# Designing a minibinder against a HEAT repeat protein

The target was a HEAT repeat domain-containing protein from the Bacteroidota/Chlorobiota group.

Target sequence: MSIPVAPAAAQGSSPDQVIRADHKTDSRVAPDKDPEVIETLDEQLVSLLESGTSDQQSDAMKVIINLRRQRPEAYSFTSCIPSLVQIYRSDREEGERLLALMTLNAIGTARAYEALRQTVENIRSERIRRQTALVLMHTAADESAS

Starting binder: NKYEKEIKENIEKTKELLKIKKKKLKKDGSSKTKKIVDFLEFLLKQLKDIENDDDDDEELLEYFFEQVNTFFEKIEN

Backbone model:
Amino acid sequence: MSIPVAPAAAQGSSPDQVIRADHKTDSRVAPDKDPEVIETLDEQLVSLLESGTSDQQSDAMKVIINLRRQRPEAYSFTSCIPSLVQIYRSDREEGERLLALMTLNAIGTARAYEALRQTVENIRSERIRRQTALVLMHTAADESAS
Amino acid sequence: NKYEKEIKENIEKTKELLKIKKKKLKKDGSSKTKKIVDFLEFLLKQLKDIENDDDDDEELLEYFFEQVNTFFEKIEN
């Protein structure tokens, strides 16, 4: 009941269940297992974003967005920024690239926005550049006010 | 062109702010001011792209312009 949830990272069946292993047990979470061997949620998400299928990556991004919205104090996900930037700048379908943009915005740290500022100059898609402008306007205004 | 006047006004406002912030950047050299200048140059490009593109969703354009105008109000202070 008070067990840290650390399922195997390779499970990409449902967006809600990929990262939240609230099922009673994964075989890898037996009580006598070393907690340090169980990957953190951050490490599992990074692994999915780096090595997962497109569907697994989309699921991971949706999980990040949902957890950042619901519990921002608990989940920073800054470790995911490099992988998300790679998806954002990639030659993938624009929907996947826009989802990466939205995920970086959900992480919402100065590091995420700086990565976007540095990368957006090389984005050829007008639609993606416009959506990036919407994201960056709030950070530029905040910097001006301070 | 329902948005032609607003686009041109936003382009002119962006150019005005860019001139002001570039002058401030020359005086203080701060990284904050440089980031604002870089964003304004980027925003200007986006506004010019919208001016040349007839294929945008009207609701998304109205939202974009609301955000641009809010941004202008915030950085003028």

All structures here were computer models, and every effect on binding was predicted from them rather than measured.

## The helical face and its rim

The first candidate, Phe71Ile, came out far behind the starting design in the prediction. Phe71, on the binder's third helix, had rested against target Met137, Ala140 and Ala141. With isoleucine, no reliable bound arrangement emerged. A broad ring probably covered this patch better than a shorter, branched side chain could.

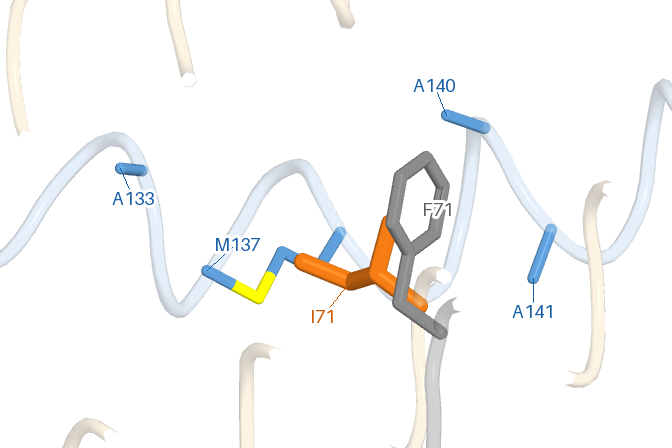
Phe71Ile laid onto the earlier pose near target Met137, Ala140 and Ala141, with the old side chain gray, the new one orange and target residues blue. These views use one predicted model apiece and draw its polar contacts as dashes; some don't hold up in repeat predictions, and the text doesn't count them.

With Lys35Arg + Glu76Ser, computed binding went up, and this became the working design. On the binder's second helix, Lys35 had only grazed target Glu143. Arginine lay against it and formed a salt bridge, while also touching the similarly charged target Arg117. Position 76 made no lasting contact either way. The bridge was a plausible cause, but neither change was tested alone.

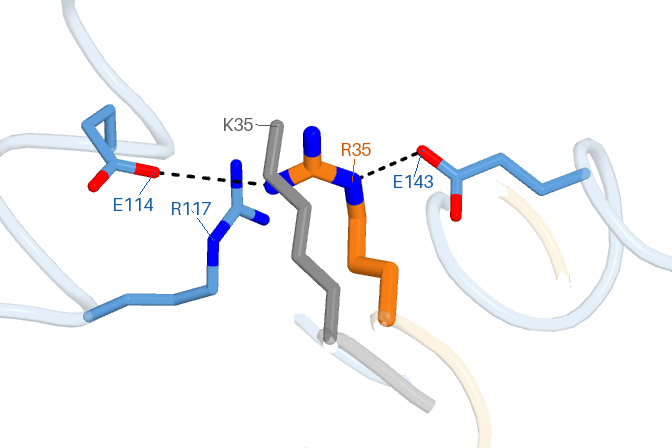
Lys35Arg near target Glu114, Arg117 and Glu143.

Gln46Ser was expected to be a much weaker binder. Gln46, on the second helix, had leaned on target Arg129 and hydrogen-bonded to it. The serine version could not be placed with confidence, perhaps because serine was too short to reach that partner.

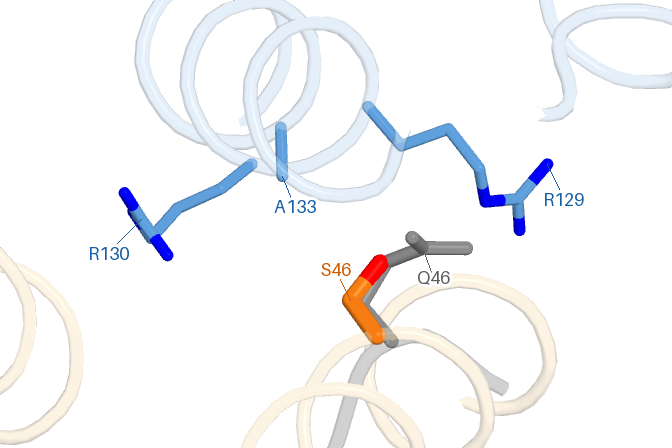
Gln46Ser near target Arg129, Arg130 and Ala133.

Gln46Trp was inferior by the score. Tryptophan gave up glutamine's hold on target Arg129 and lay against Arg130 instead. Contacts shifted elsewhere too: binder Lys32 gained a salt bridge to target Glu143, while binder Arg35 lost its packing. Extra bulk apparently could not replace glutamine's fit.

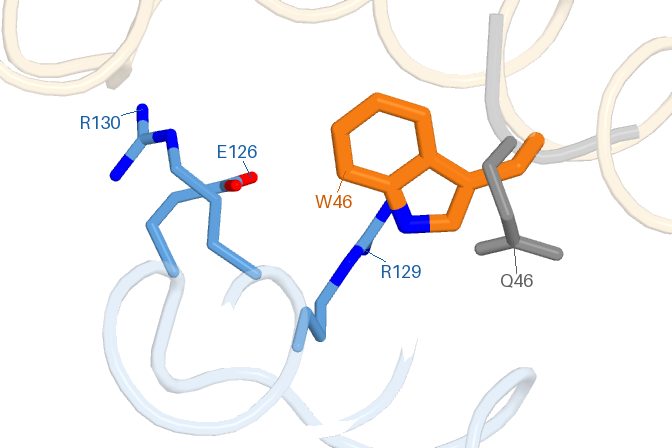
Gln46Trp near target Glu126, Arg129 and Arg130, with the old binder laid onto the new pose.

Computed binding went down with Ile75Leu. Near the end of the third helix, isoleucine had touched target Ser144, and leucine reached both Ser144 and Ala141. Binder Ile36 also gained contact with target Glu143, while binder Arg35 stopped packing there. These contacts did not clearly explain the decline.

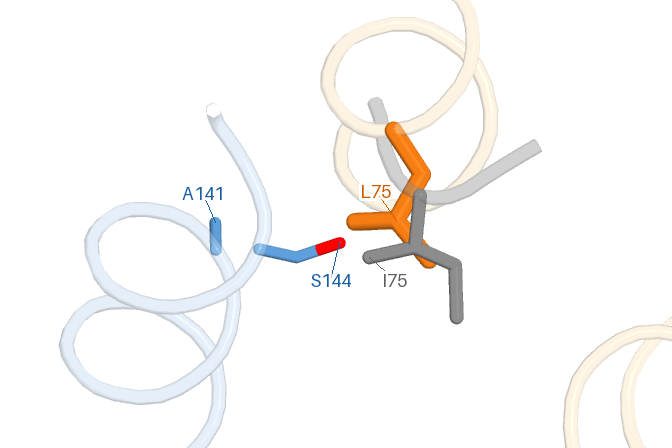
Ile75Leu beside target Ala141 and Ser144.

Phe39Met fell far behind in the prediction and gave no dependable model of the complex. From the second helix, Phe39 had sat among target Ala133, Leu136, Met137 and Ala140. Methionine is also hydrophobic, so the loss suggested that this site needed the ring's flat, rigid shape.

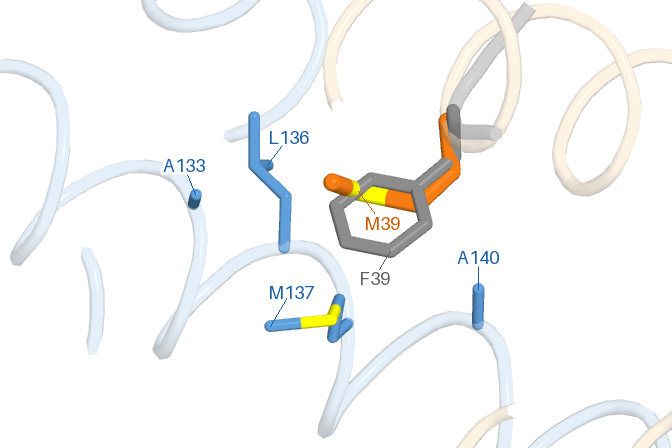
Phe39Met among target Ala133, Leu136, Met137 and Ala140.

## Around target Arg127, Arg129 and Arg130

Asp56Leu was expected to bind more weakly. Asp56, in the loop between the second and third helices, had formed a salt bridge with target Arg130, which leucine merely brushed. Binder Arg35 also lost its packing against target Glu143. Removing an engaged charge pair was the likely cost.

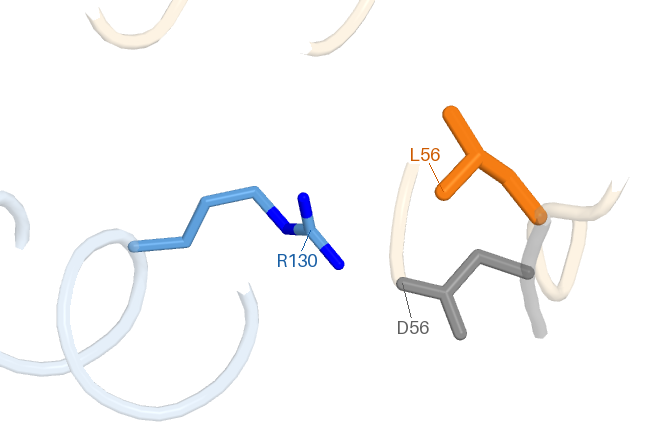
Asp56Leu beside target Arg130.

Asp49Glu was far superior by the score and became the working design. On the second helix, Asp49 had formed a salt bridge with target Arg129 while pressing against the negatively charged Glu126. Glutamate kept the bridge and remained near Glu126, but no longer pressed on it. Its extra methylene may have allowed a better pairing with less crowding of like charges.

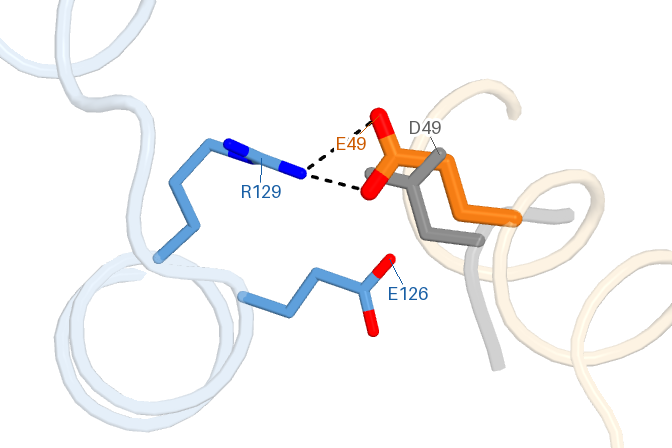
Asp49Glu near target Glu126 and Arg129.

Leu60Glu came out ahead in the prediction and was carried forward. Leu60, on the third helix, had made no persistent contact with the target, whereas glutamate formed a salt bridge with target Arg127. Binder Ile75 also picked up target Ala141. Supplying an acid to this arginine-rich stretch probably accounted for the gain.

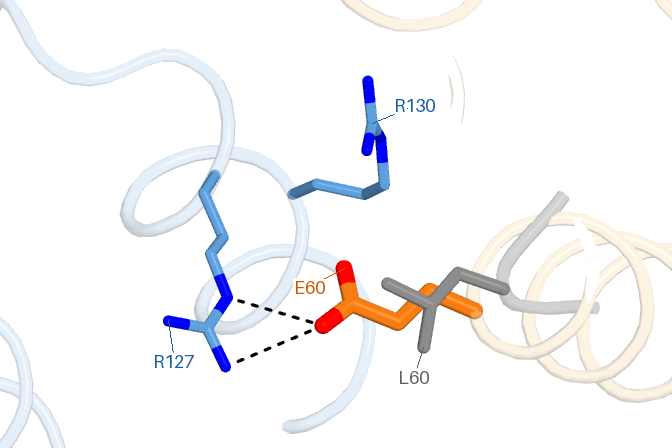
Leu60Glu near target Arg127 and Arg130.

Asp56Leu, tried again on the new working design, left computed binding about level and was not kept. By now Asp56 had no steady partner, so there was seemingly little to lose. Leucine again just skimmed target Arg130, while new salt bridges joined binder Glu60 to Arg130 and binder Lys45 to target Glu121. The effect of this change evidently depended on its surroundings.

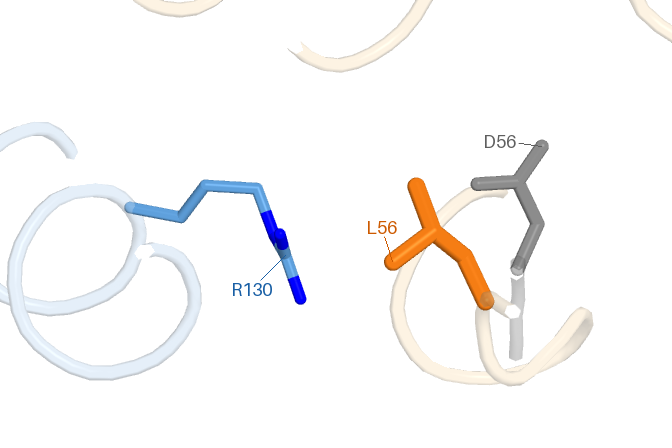
Asp56Leu next to target Arg130.

## Along the binder's contact helices

Leu61Asn + Phe71Tyr, both on the third helix, was inferior by the score. Asparagine hydrogen-bonded to target Arg130, which leucine had hardly reached. Tyrosine retained target Met137 and Ala140 but lost Ala141. Binder Phe64 gained packing, while Lys32, Ile36 and Phe39 each lost contact toward the target's C-terminal end. The added hydroxyl may have suited this nonpolar patch poorly, but the two changes could not be separated.

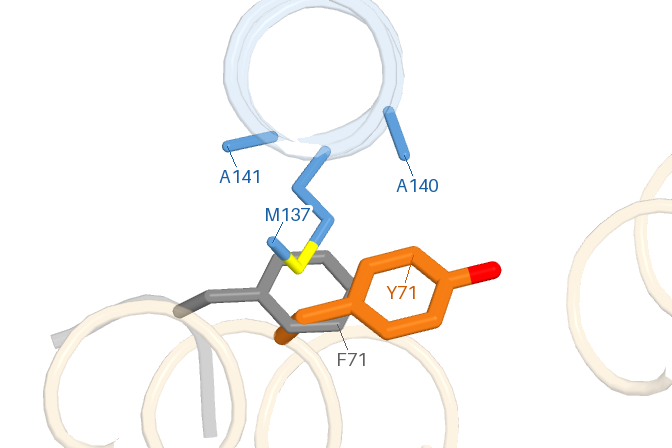
Phe71Tyr beside target Met137, Ala140 and Ala141.

Computed binding went down sharply with Phe42Asp. Phe42, on the second helix, had nestled against target Val120, Arg129 and Ala133; aspartate scarcely reached Val120 and Arg129. Despite the nearby positive charge and new contacts elsewhere, a small acid apparently could not replace the ring's nonpolar surface.

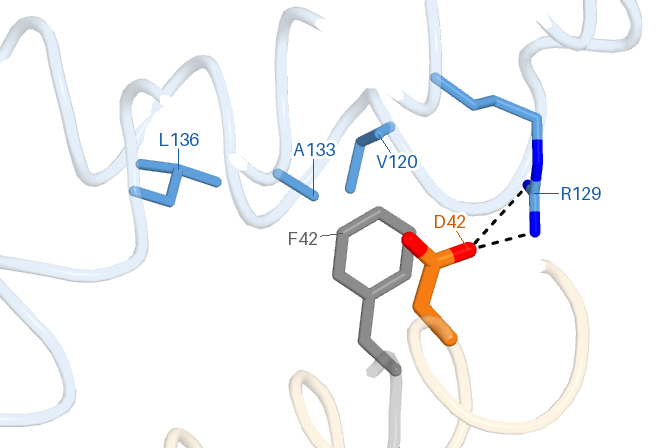
Phe42Asp near target Val120, Arg129, Ala133 and Leu136.

Gln46Lys was expected to be a far weaker binder. Like glutamine, lysine lay against target Arg129, and it added a salt bridge to Glu126 and packing on Arg130. However, it put a positive charge beside both arginines, and binder Phe39 lost target Ala133. Repulsion probably outweighed the new bridge.

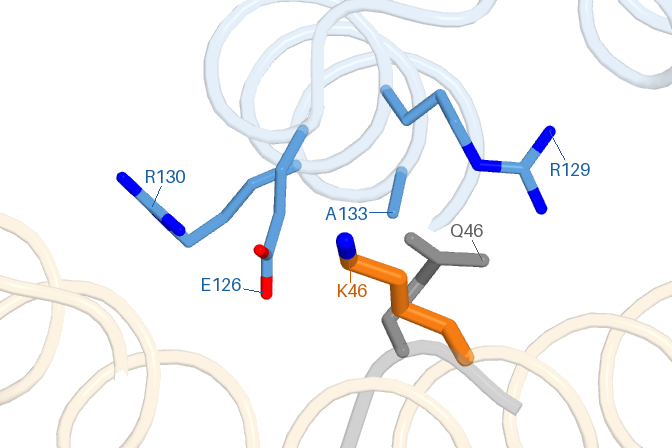
Gln46Lys among target Glu126, Arg129, Arg130 and Ala133.

## The periphery

Leu25Tyr finished roughly even in the prediction, so the working design stayed. Neither side chain at this first-helix position engaged the target consistently, which fitted the lack of effect.

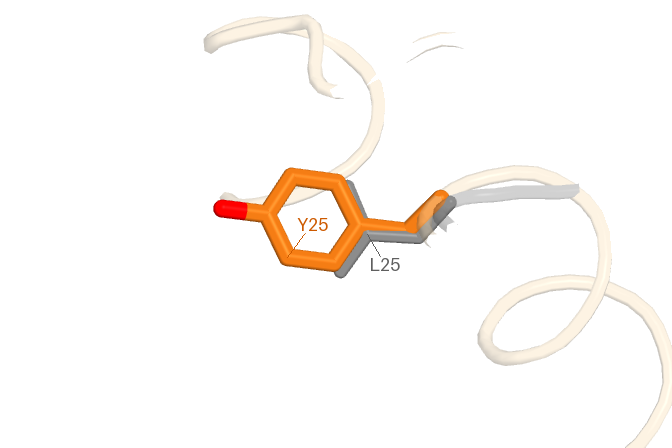
Leu25Tyr, with no target residue close enough to be drawn.

Lys48Gln + Gln67Lys was about equal by the score and was set aside. Position 48, on the second helix, stayed clear of the target. On the third helix, lysine lay against target Leu134 as glutamine had, presumably using the hydrocarbon stem they share. Binder Lys32 lost its hydrogen bond to target Ser146 and binder Ile75 lost target Ala141, without evident net cost.

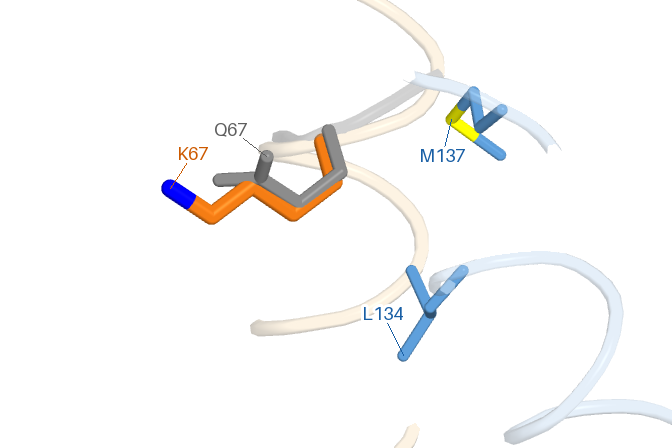
Gln67Lys near target Leu134 and Met137.

With Lys32Arg, computed binding stayed much the same, and lysine was retained. On the second helix, Lys32 had hydrogen-bonded to the backbone of target Glu143 and Ser146. Arginine kept only the packing against Glu143, suggesting that those bonds at the edge contributed little.

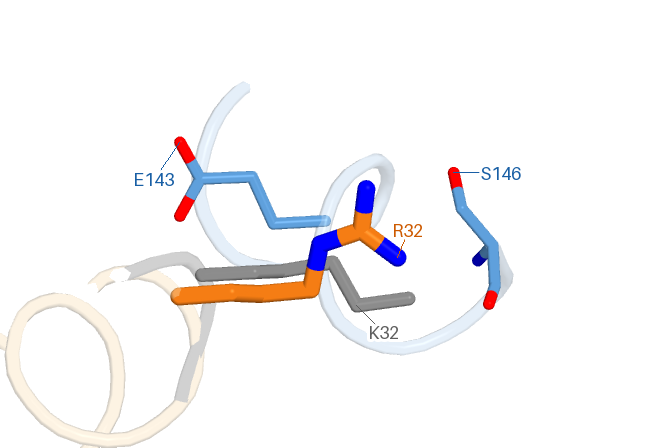
Lys32Arg near target Glu143 and Ser146.

## The resulting interface

The best design overall carried Lys35Arg + Asp49Glu + Leu60Glu + Glu76Ser. It came out far ahead of the starting design in the prediction, with a confidently modelled interface.

Final binder: NKYEKEIKENIEKTKELLKIKKKKLKKDGSSKTKRIVDFLEFLLKQLKEIENDDDDDEEELEYFFEQVNTFFEKISN

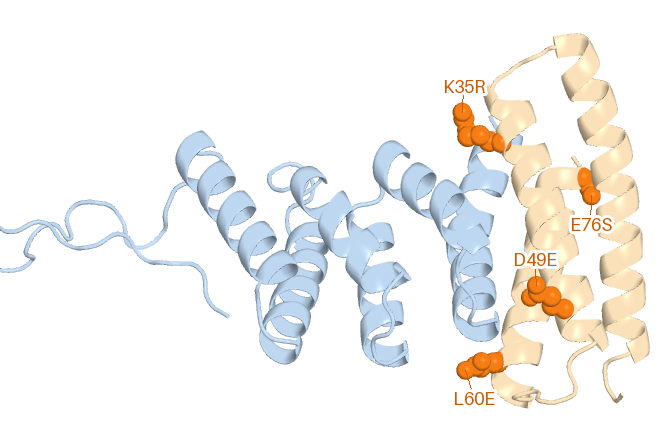
The whole final complex, with the target pale blue, the binder pale orange and side chains that differ from the start as orange spheres.

The predictions favored phenylalanine at binder positions 39, 42 and 71, covering the largely nonpolar target surface around Val120, Ala133, Leu136, Met137, Ala140 and Ala141. Binder Ile36, Ile50, Tyr63, Phe64, Val68 and Lys74 added packing but were never varied. At position 75, isoleucine was preferred to leucine.

Around that core, the models favored glutamate at binder positions 49 and 60, paired with target Arg129 and Arg127, and neutral glutamine at 46 against Arg129. Arginine at 35, facing target Glu143, also looked useful, though it arrived with another change. Binder positions 25, 32, 48 and 67 appeared tolerant of the replacements tried.

The predictions argued against trading the core rings for non-aromatic side chains, putting a tiny, bulky or positive residue at position 46, and removing an acid while it was paired with a target arginine.